The target was a DUF3088 domain-containing protein from Pseudomonadota.

Target sequence: MKNTLYLLKMGFSDLNYPGSLFLCPDCTLLEGVLATNPELRESTDVVYVDFDKPRKLLVDLIGEENQSLPVLVFADGQNFINDVDGILAEFAMTNGCPAKHP

Starting antibody Fv, with each chain numbered sequentially: VH: EVKLEESGGGLVQPGGSMKLSCAASGFRFKHNNMDWVRQSPEKGLEWVAEIKNKKDGYAIHYAESVKGRFTVSRDDSKSSVYLQMNSLRAEDTGIYYCSGLVFRYWGQGTLVTVSA VL: QVVLTQSPGIMSASPGEKVTITCSASSSVSYMYWFQQKPGTSPKLWIYSTSNLASGVPARFRGSGSGTSYSLTISRMEAEDAATYYCQQRSYLPRTFGGGTKLEIK

Structure prediction before any mutation:
């Protein structure tokens, strides 16, 4: 079983800021890590989540209280990290991926 | 294997104080929120407090019945959460559980008895 | 705060019977959560986000509902299902639990 990385789908609209498309900086950073580490990409399922709430996939996984991305869900389906710095640390430990530059 | 273990319960007089501890292992404690829940025959399960992870600013919320008397805290380096209970009342008697991973895991609980 | 009222408080069921336990919320909530507890043990998450079975929960269990009305159903009662069941809402602070339903086997 693979870990699953949930990311906000790039190029989303936000009604509070009409006329523009946006990206999630934290999710985009992880896209870059996956793109530069093929072994990690092959061993990780990636699921893209739409911007608008409710984000039912996240409600089911981490509860309705916080529907933020990114989320790394471990292969047990219950253990998770909902924090980009924590996810980067995990990838550094398991796959030797680079840390975020200060 | 996720494990949560509460400790620090016992007998205490009304108006007294007590500190509970919950030691966690088997999951990424510092990236997850933690809750305290208590149980008594009279009231059943009652949510007491939550403390969020560092990403969410360690935000804290309390049940109204304990606000101002109880203080929750956490030490991520020790994978532990604490509940300081002051000005204890008979109605605070019960089994106190810590819970994690969005209430997926619960400890075995520690009994707090508030009696003269 | 959101008050959760469970019905019935206590019930008995024979093996093979269909069991329905209800949880009524004083205000609309987005999802309902259910816990099973047996004497001398901690509560176990049983159903999450209204209808999802927690890991290891038998397929005979089903959660349903919306708004202010939620239920837990057992399609065919088994002896091991005898326990107390609690509903919980997390849509609002404070988080609140129902009073519990004690389910006994006949």
């Amino acid at each position: 079983m693979k870990n699953t990385l949930y990311l906000l789908k790039m190029g989303f609209s936000d009604l509070n800021y009409p006329g523009s498309l946006f990206l999630c900086p934290d999710c985009t950073l992880l896209e870059g890590v996956l793109a530069t580490n093929p072994e990690l990409r092959e061993s990780t399922d990636v699921v893209y989540v739409d911007f608008d709430k409710p984000r039912k996939l996240l409600v089911d996984l981490i509860g309705e209280e916080n529907q933020s991305l990114p989320v790394l869900v471990f292969a047990d389906g219950q253990n998770f990290i909902n924090d980009v710095d924590g996810i980067l640390a995990e990838f550094a430990m398991t796959n030797g991926c680079p840390a975020k530059h200060p | 294997e996720v494990k949560l273990e509460e400790s620090g319960g016992g007998l205490v007089q009304p108006g007294g104080s007590m500190k509970l501890s919950c030691a966690a292992s088997g999951f990424r404690f510092k990236h997850n929120n933690m809750d305290w829940v208590r149980q008594s025959p009279e009231k059943g399960l009652e949510w007491v407090a939550e403390i969020k992870n560092k990403k969410d600013g360690y935000a804290i919320h309390y049940a109204e019945s304990v606000k101002g008397r109880f203080t929750v805290s956490r030490d991520d380096s020790k994978s532990s959460v604490y509940l300081q209970m002051n000005s204890l009342r008979a109605e605070d008697t019960g089994i106190y559980y810590c819970s994690g991973l969005v209430f997926r895991y619960w400890g075995q609980g520690t009994l707090v008895t508030v009696s003269a | 705060q959101v008050v959760l009222t469970q019905s019935p408080g206590i019930m008995s069921a024979s093996p093979g019977e269909k069991v329905t336990i209800t949880c009524s919320a004083s205000s609309s909530v987005s999802y309902m959560y259910w816990f099973q507890q047996k004497p001398g043990t901690s509560p176990k998450l049983w159903i999450y986000s209204t209808s999802n079975l927690a890991s290891g929960v038998p397929a005979r269990f089903r959660g349903s509902g919306s708004g202010t009305s939620y239920s837990l159903t057992i399609s065919r009662m088994e002896a091991e299902d005898a326990a107390t069941y609690y509903c919980q809402q997390r849509s609002y602070l404070p988080r609140t639990f129902g009073g519990g339903t004690k389910l006994e086997i006949k």

Every structure and outcome here reflects a prediction model's view of the interface rather than a laboratory measurement.

The first mutant changed R to K at heavy position 104, in CDR-H3, and underperformed the starting design in silico. Heavy R104 had hydrogen-bonded to the backbone of target D60 and L61, whereas the lysine could not be placed reliably. Since the charge was conserved, the loss probably reflected arginine's reach and its broad array of hydrogen-bond donors. The starting design remained the baseline.

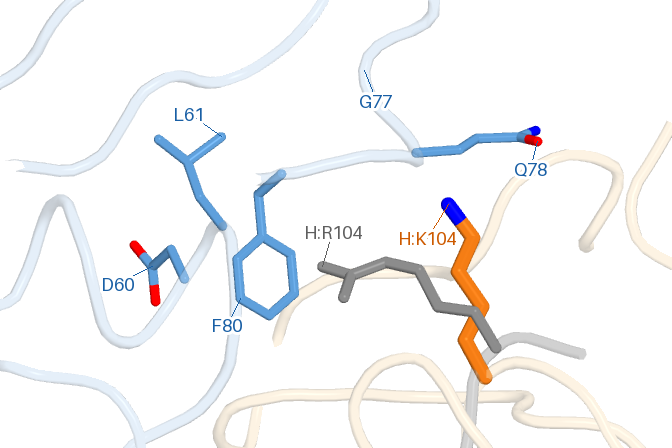
R to K at heavy position 104, with the old side chain in gray, the new one in orange and target residues, including D60, L61 and Q78, in blue. Each close-up shows one of several predicted models, with close polar atoms joined by dashes; only those that persist from model to model count as bonds in the text.

Changing N to H at light position 52 (CDR-L2) and S to E at light position 91 (CDR-L3) gave a far lower predicted affinity. In the baseline, light N52 hydrogen-bonded to target D60, and light S91 to target E64. The mutant's binding mode was uncertain. Repulsion between the new glutamate and target E64 was a plausible cause, although the histidine may have contributed.

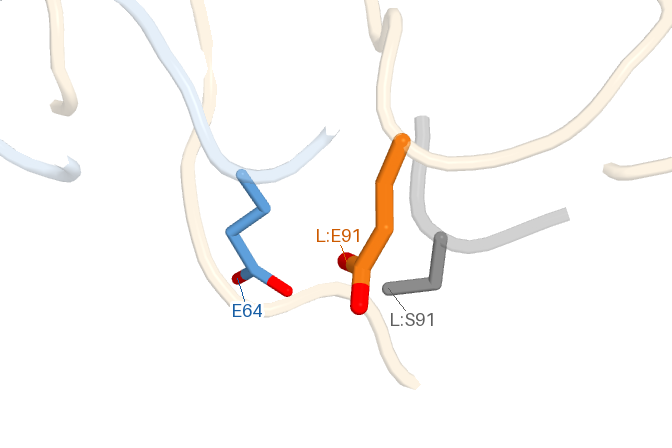
S to E at light position 91, beside target E64.

A mutant combining R to I at heavy position 28 (CDR-H1) with Y to L at light position 33 (CDR-L1) was predicted to destabilize the complex severely. Heavy R28 had lain against target F74 and I81 while forming a salt bridge with E90, and light Y33 had hydrogen-bonded to target E64. No dependable structure emerged, but aliphatic side chains could have supplied neither polar interaction.

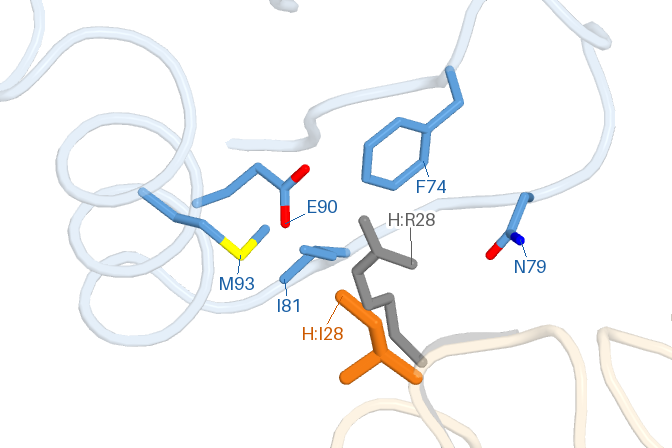
R to I at heavy position 28, overlaid on the baseline pose near target F74, I81 and E90.

Together, D to S at heavy position 56 (CDR-H2) and Y to D at light position 33 were expected to reduce affinity sharply. Heavy D56 had only grazed target N66, so suspicion fell more on the light chain, where a hydrogen-bond partner of target E64 became a like charge. The model could not settle on a pose to support that reading.

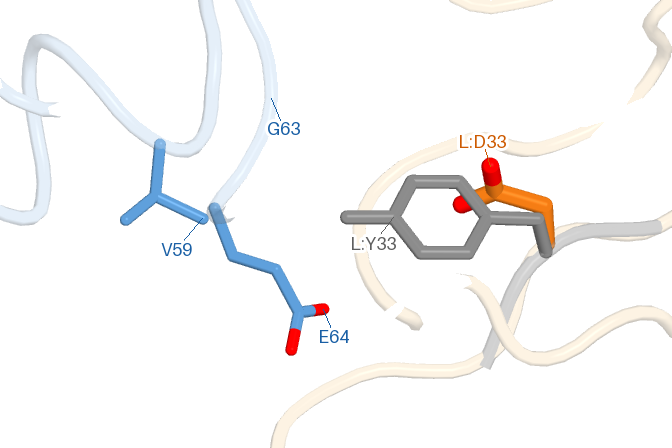
Y to D at light position 33, overlaid on the baseline pose near target V59, G63 and E64.

In CDR-H3, L to R at heavy position 101 and Y to K at heavy position 105 were jointly predicted to be highly damaging. Heavy L101 had rested on target F80, while heavy Y105 just reached target Q78. The new contacts were unresolved, but trading a compact hydrophobic group for a long, strongly hydrated one may have spoiled the fit against the aromatic ring.

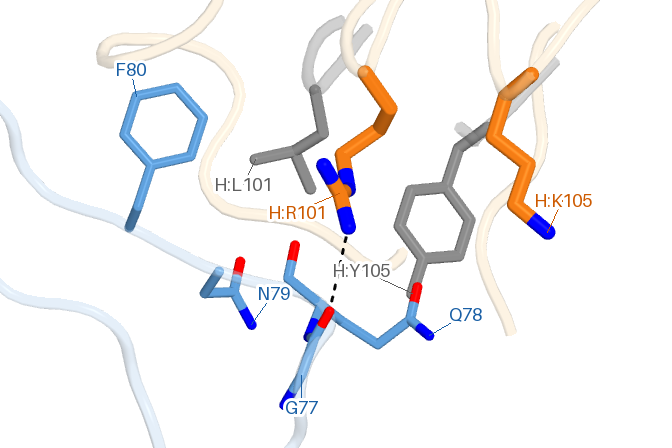
L to R at heavy position 101 and Y to K at heavy position 105, with target Q78, N79 and F80.

Predicted affinity was lower after a single change of V to A at heavy position 102, also in CDR-H3. The valine had sat against target I62 and F80. Although the mutant's geometry was uncertain, alanine was probably too short to cover this hydrophobic patch.

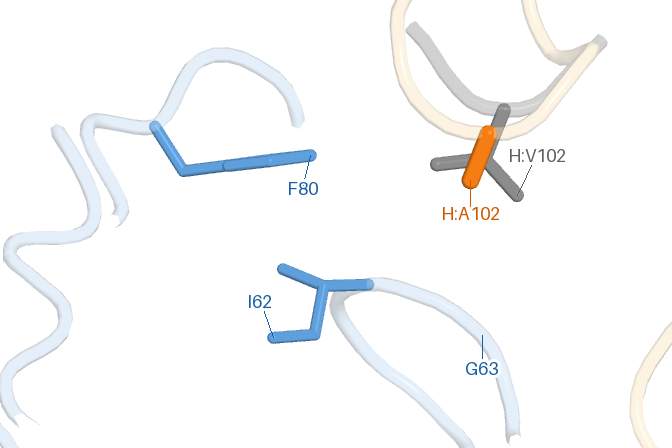
V to A at heavy position 102, with target I62 and F80.

With R to E at heavy position 28 and S to N at light position 49 (CDR-L2), the next mutant underperformed the baseline in silico by a wide margin and had no well-defined pose. Glutamate put a negative charge where arginine had paired with target E90. Asparagine, meanwhile, may have been too large to reproduce the hydrogen bonds from light S49 to target D60 and the backbone of V59. Either change could have been responsible.

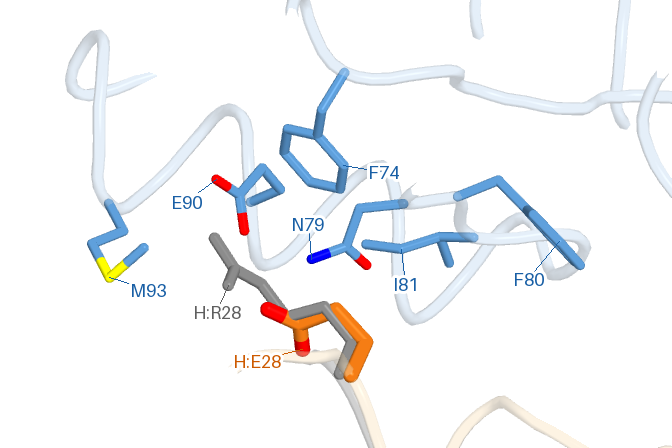
R to E at heavy position 28, overlaid on the baseline pose near target F74, I81 and E90.

Pairing N to R at heavy position 32 (CDR-H1) with R to N at light position 90 (CDR-L3) was predicted to destabilize the complex greatly. Heavy N32 had hydrogen-bonded to the backbone of target F80, whereas light R90 lay at the fringe of target E64 and E65. A long arginine might not have fitted so near the target backbone, though there was no trustworthy structure to show this.

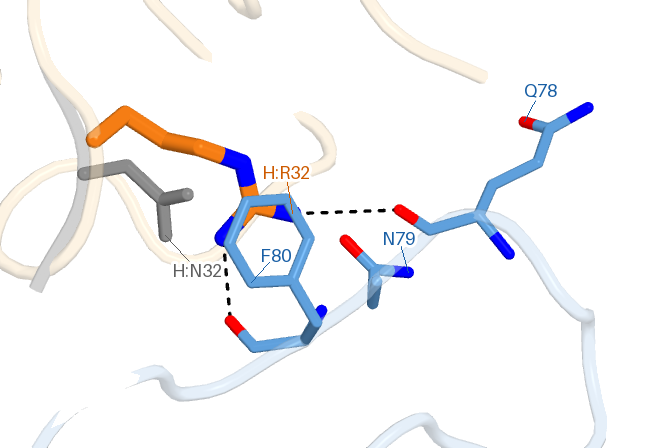
N to R at heavy position 32, with target Q78, N79 and F80.

A change of H to F at heavy position 31, in CDR-H1, was expected to enhance affinity, and this mutant became the baseline. The histidine had contacted target I81 and G86 and hydrogen-bonded to D83. Phenylalanine gave up that bond but lay against the same residues, suggesting that a nonpolar ring was worth more here than a polar link. Elsewhere, heavy L101 gained contact with target N79, and light S30 replaced light Y33 as a hydrogen-bond partner of target E64.

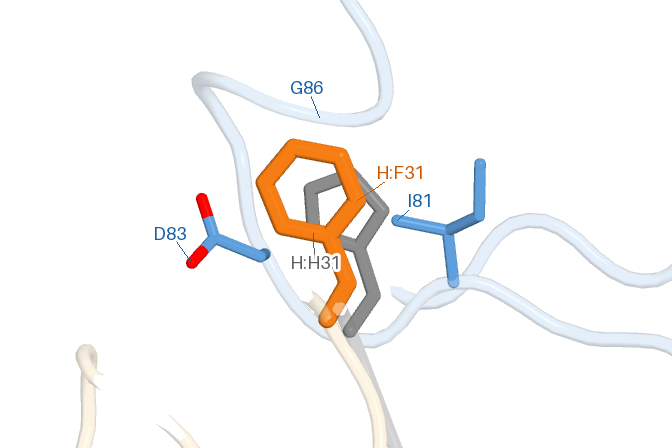
H to F at heavy position 31, with target I81, D83 and G86.

On this new baseline, F to L at heavy position 31 and Y to R at light position 31 (CDR-L1) gave a much lower predicted affinity. Heavy F31 had covered target I81, D83 and G86, and light Y31 had leaned on target K56, V59 and E64. Neither replacement could be located with confidence. The loss of flat aromatic surfaces may have mattered, as may a positive charge near target K56.

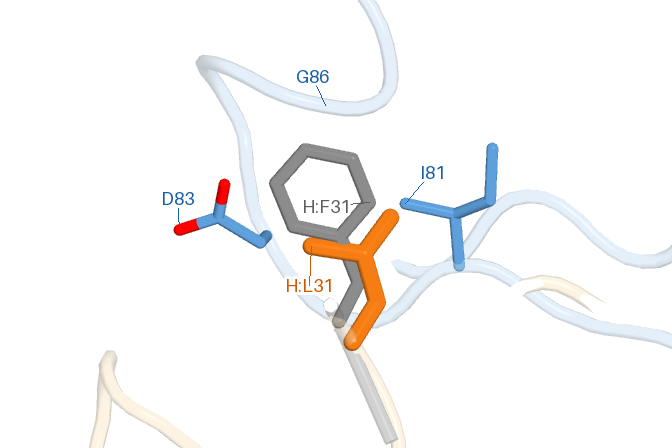
F to L at heavy position 31, with target I81, D83 and G86.

The mutant carrying M to I at heavy position 34 (CDR-H1) and Y to Q at heavy position 105 outperformed the baseline in silico, and both changes were carried forward alongside heavy F31. Heavy position 34 had no lasting contact with the target before or after, and the glutamine lost the tyrosine's contact with target Q78. However, heavy F27 now met target N79, and heavy R104 met target Q78. An indirect adjustment of the loops was therefore plausible, but neither change could be credited alone.

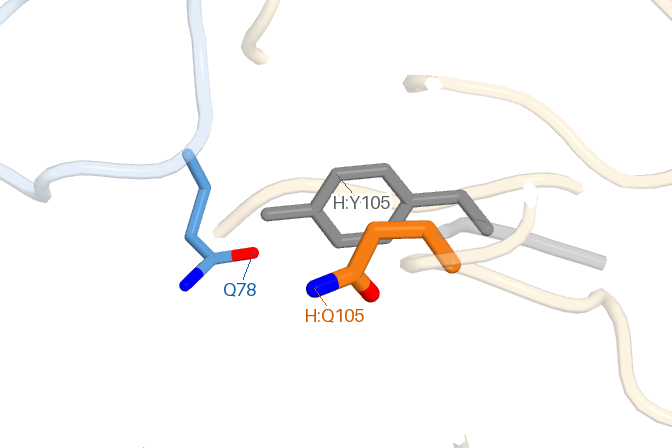
Y to Q at heavy position 105, with target Q78.

Changes of N to S at heavy position 32 and R to L at heavy position 104 were predicted to be very damaging, and the baseline stood. Both original residues had hydrogen-bonded to the target backbone, heavy N32 at F80 and heavy R104 at D60 and L61. The arginine had also pressed against target L61 and Q78. The mutant's arrangement was unclear, but a leucine side chain could offer no hydrogen bond, and serine may have fallen short of its partner.

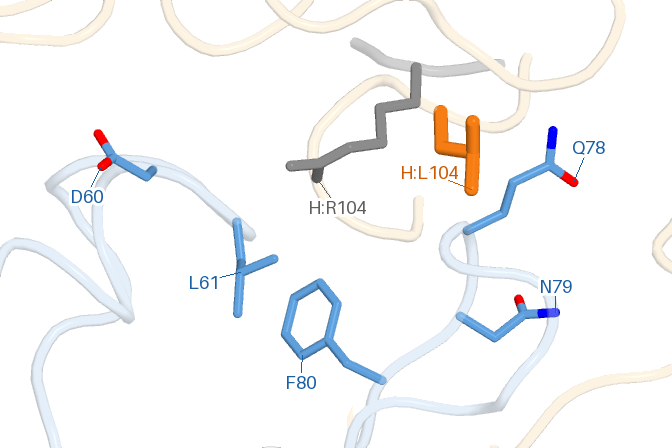
R to L at heavy position 104, with target D60, L61 and Q78.

Predicted affinity was far lower with Y to D at light position 31 and R to Q at light position 90. Light Y31 had rested against target V59 and E64, and light R90 had brushed target E65. No reliable pose was obtained. Besides removing a ring, the pair made the binder more negative opposite an acidic loop, which probably disfavored association.

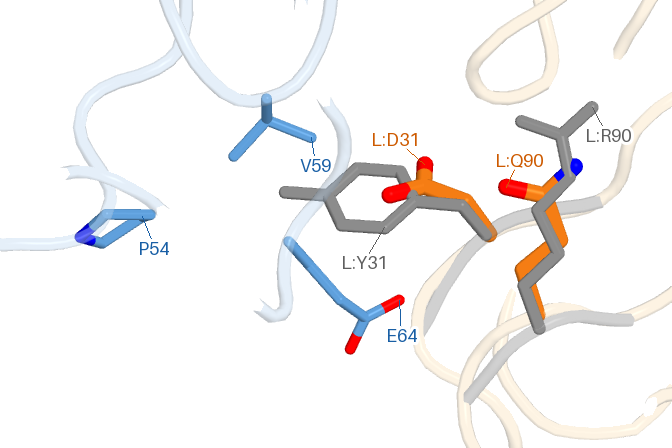
Y to D at light position 31 and R to Q at light position 90, overlaid on the baseline pose near target P54, V59 and E64.

By itself, S to N at light position 91 was expected to reduce affinity. The serine's hydrogen bond to target E64 gave way to a marginal contact, and light S30 lost its bond to the same glutamate. As with the earlier glutamate at light position 91, the result was consistent with a site suited to a small hydroxyl group.

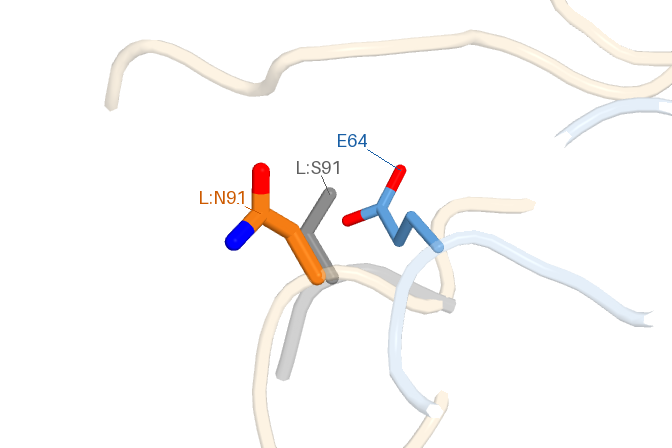
S to N at light position 91, beside target E64.

Combining R to G at heavy position 28 with S to D at light position 49 was predicted to destabilize the complex strongly. Glycine removed the side chain that had engaged target F74, I81 and E90, while aspartate put a carboxylate where serine had hydrogen-bonded to target D60. Both were plausible liabilities, though the mutant's contacts remained undetermined.

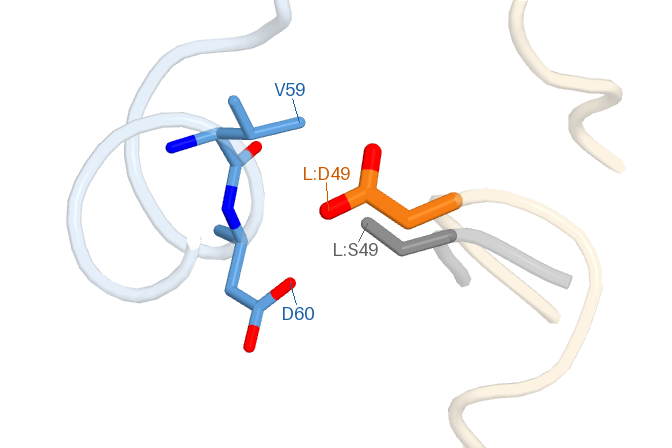
S to D at light position 49, with target V59 and D60.

The best design overall carried three changes, all in the heavy chain: H to F at position 31, M to I at position 34 and Y to Q at position 105. It far outperformed the starting design in silico, and its interface was predicted with moderate confidence.

Final sequence: VH: EVKLEESGGGLVQPGGSMKLSCAASGFRFKFNNIDWVRQSPEKGLEWVAEIKNKKDGYAIHYAESVKGRFTVSRDDSKSSVYLQMNSLRAEDTGIYYCSGLVFRQWGQGTLVTVSA VL: QVVLTQSPGIMSASPGEKVTITCSASSSVSYMYWFQQKPGTSPKLWIYSTSNLASGVPARFRGSGSGTSYSLTISRMEAEDAATYYCQQRSYLPRTFGGGTKLEIK

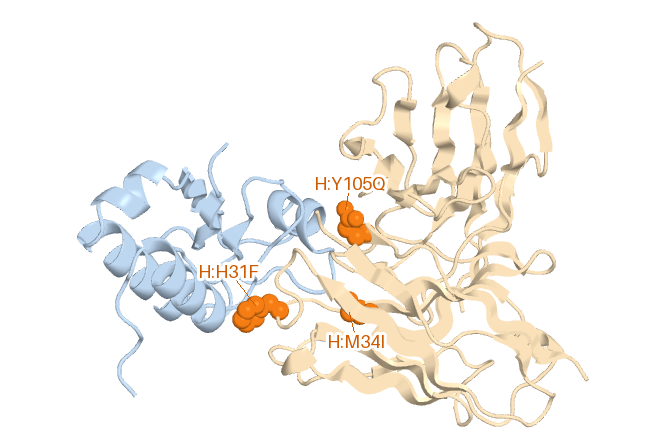
The final complex, with the target in pale blue, the binder in pale orange and the side chains that differ from the start as orange spheres.

On the heavy side, the predictions favored nonpolar cover combined with well-placed polar groups. Phenylalanine at heavy position 31 suited the surface around target I81 and G86, heavy L101 and V102 covered target F80, and the valine also reached I62. Arginine was preferred at heavy position 28, opposite target E90, and at heavy position 104, which like heavy N32 hydrogen-bonded to the target backbone. On the light side, the predictions favored an aromatic ring at position 31 and small, neutral hydrogen-bond donors facing acidic residues: light S49 and N52 at target D60, and light S30 and S91 at target E64. Heavy K52 and light R95, neither of which was varied, formed salt bridges with target E65.

Single changes argued against shrinking heavy V102, exchanging heavy R104 even for lysine, and enlarging light S91. Paired changes, which left the individual causes less certain, argued against removing heavy R28, replacing the aromatic rings at position 31 of either chain, and placing acidic side chains opposite target D60, E64 or E90.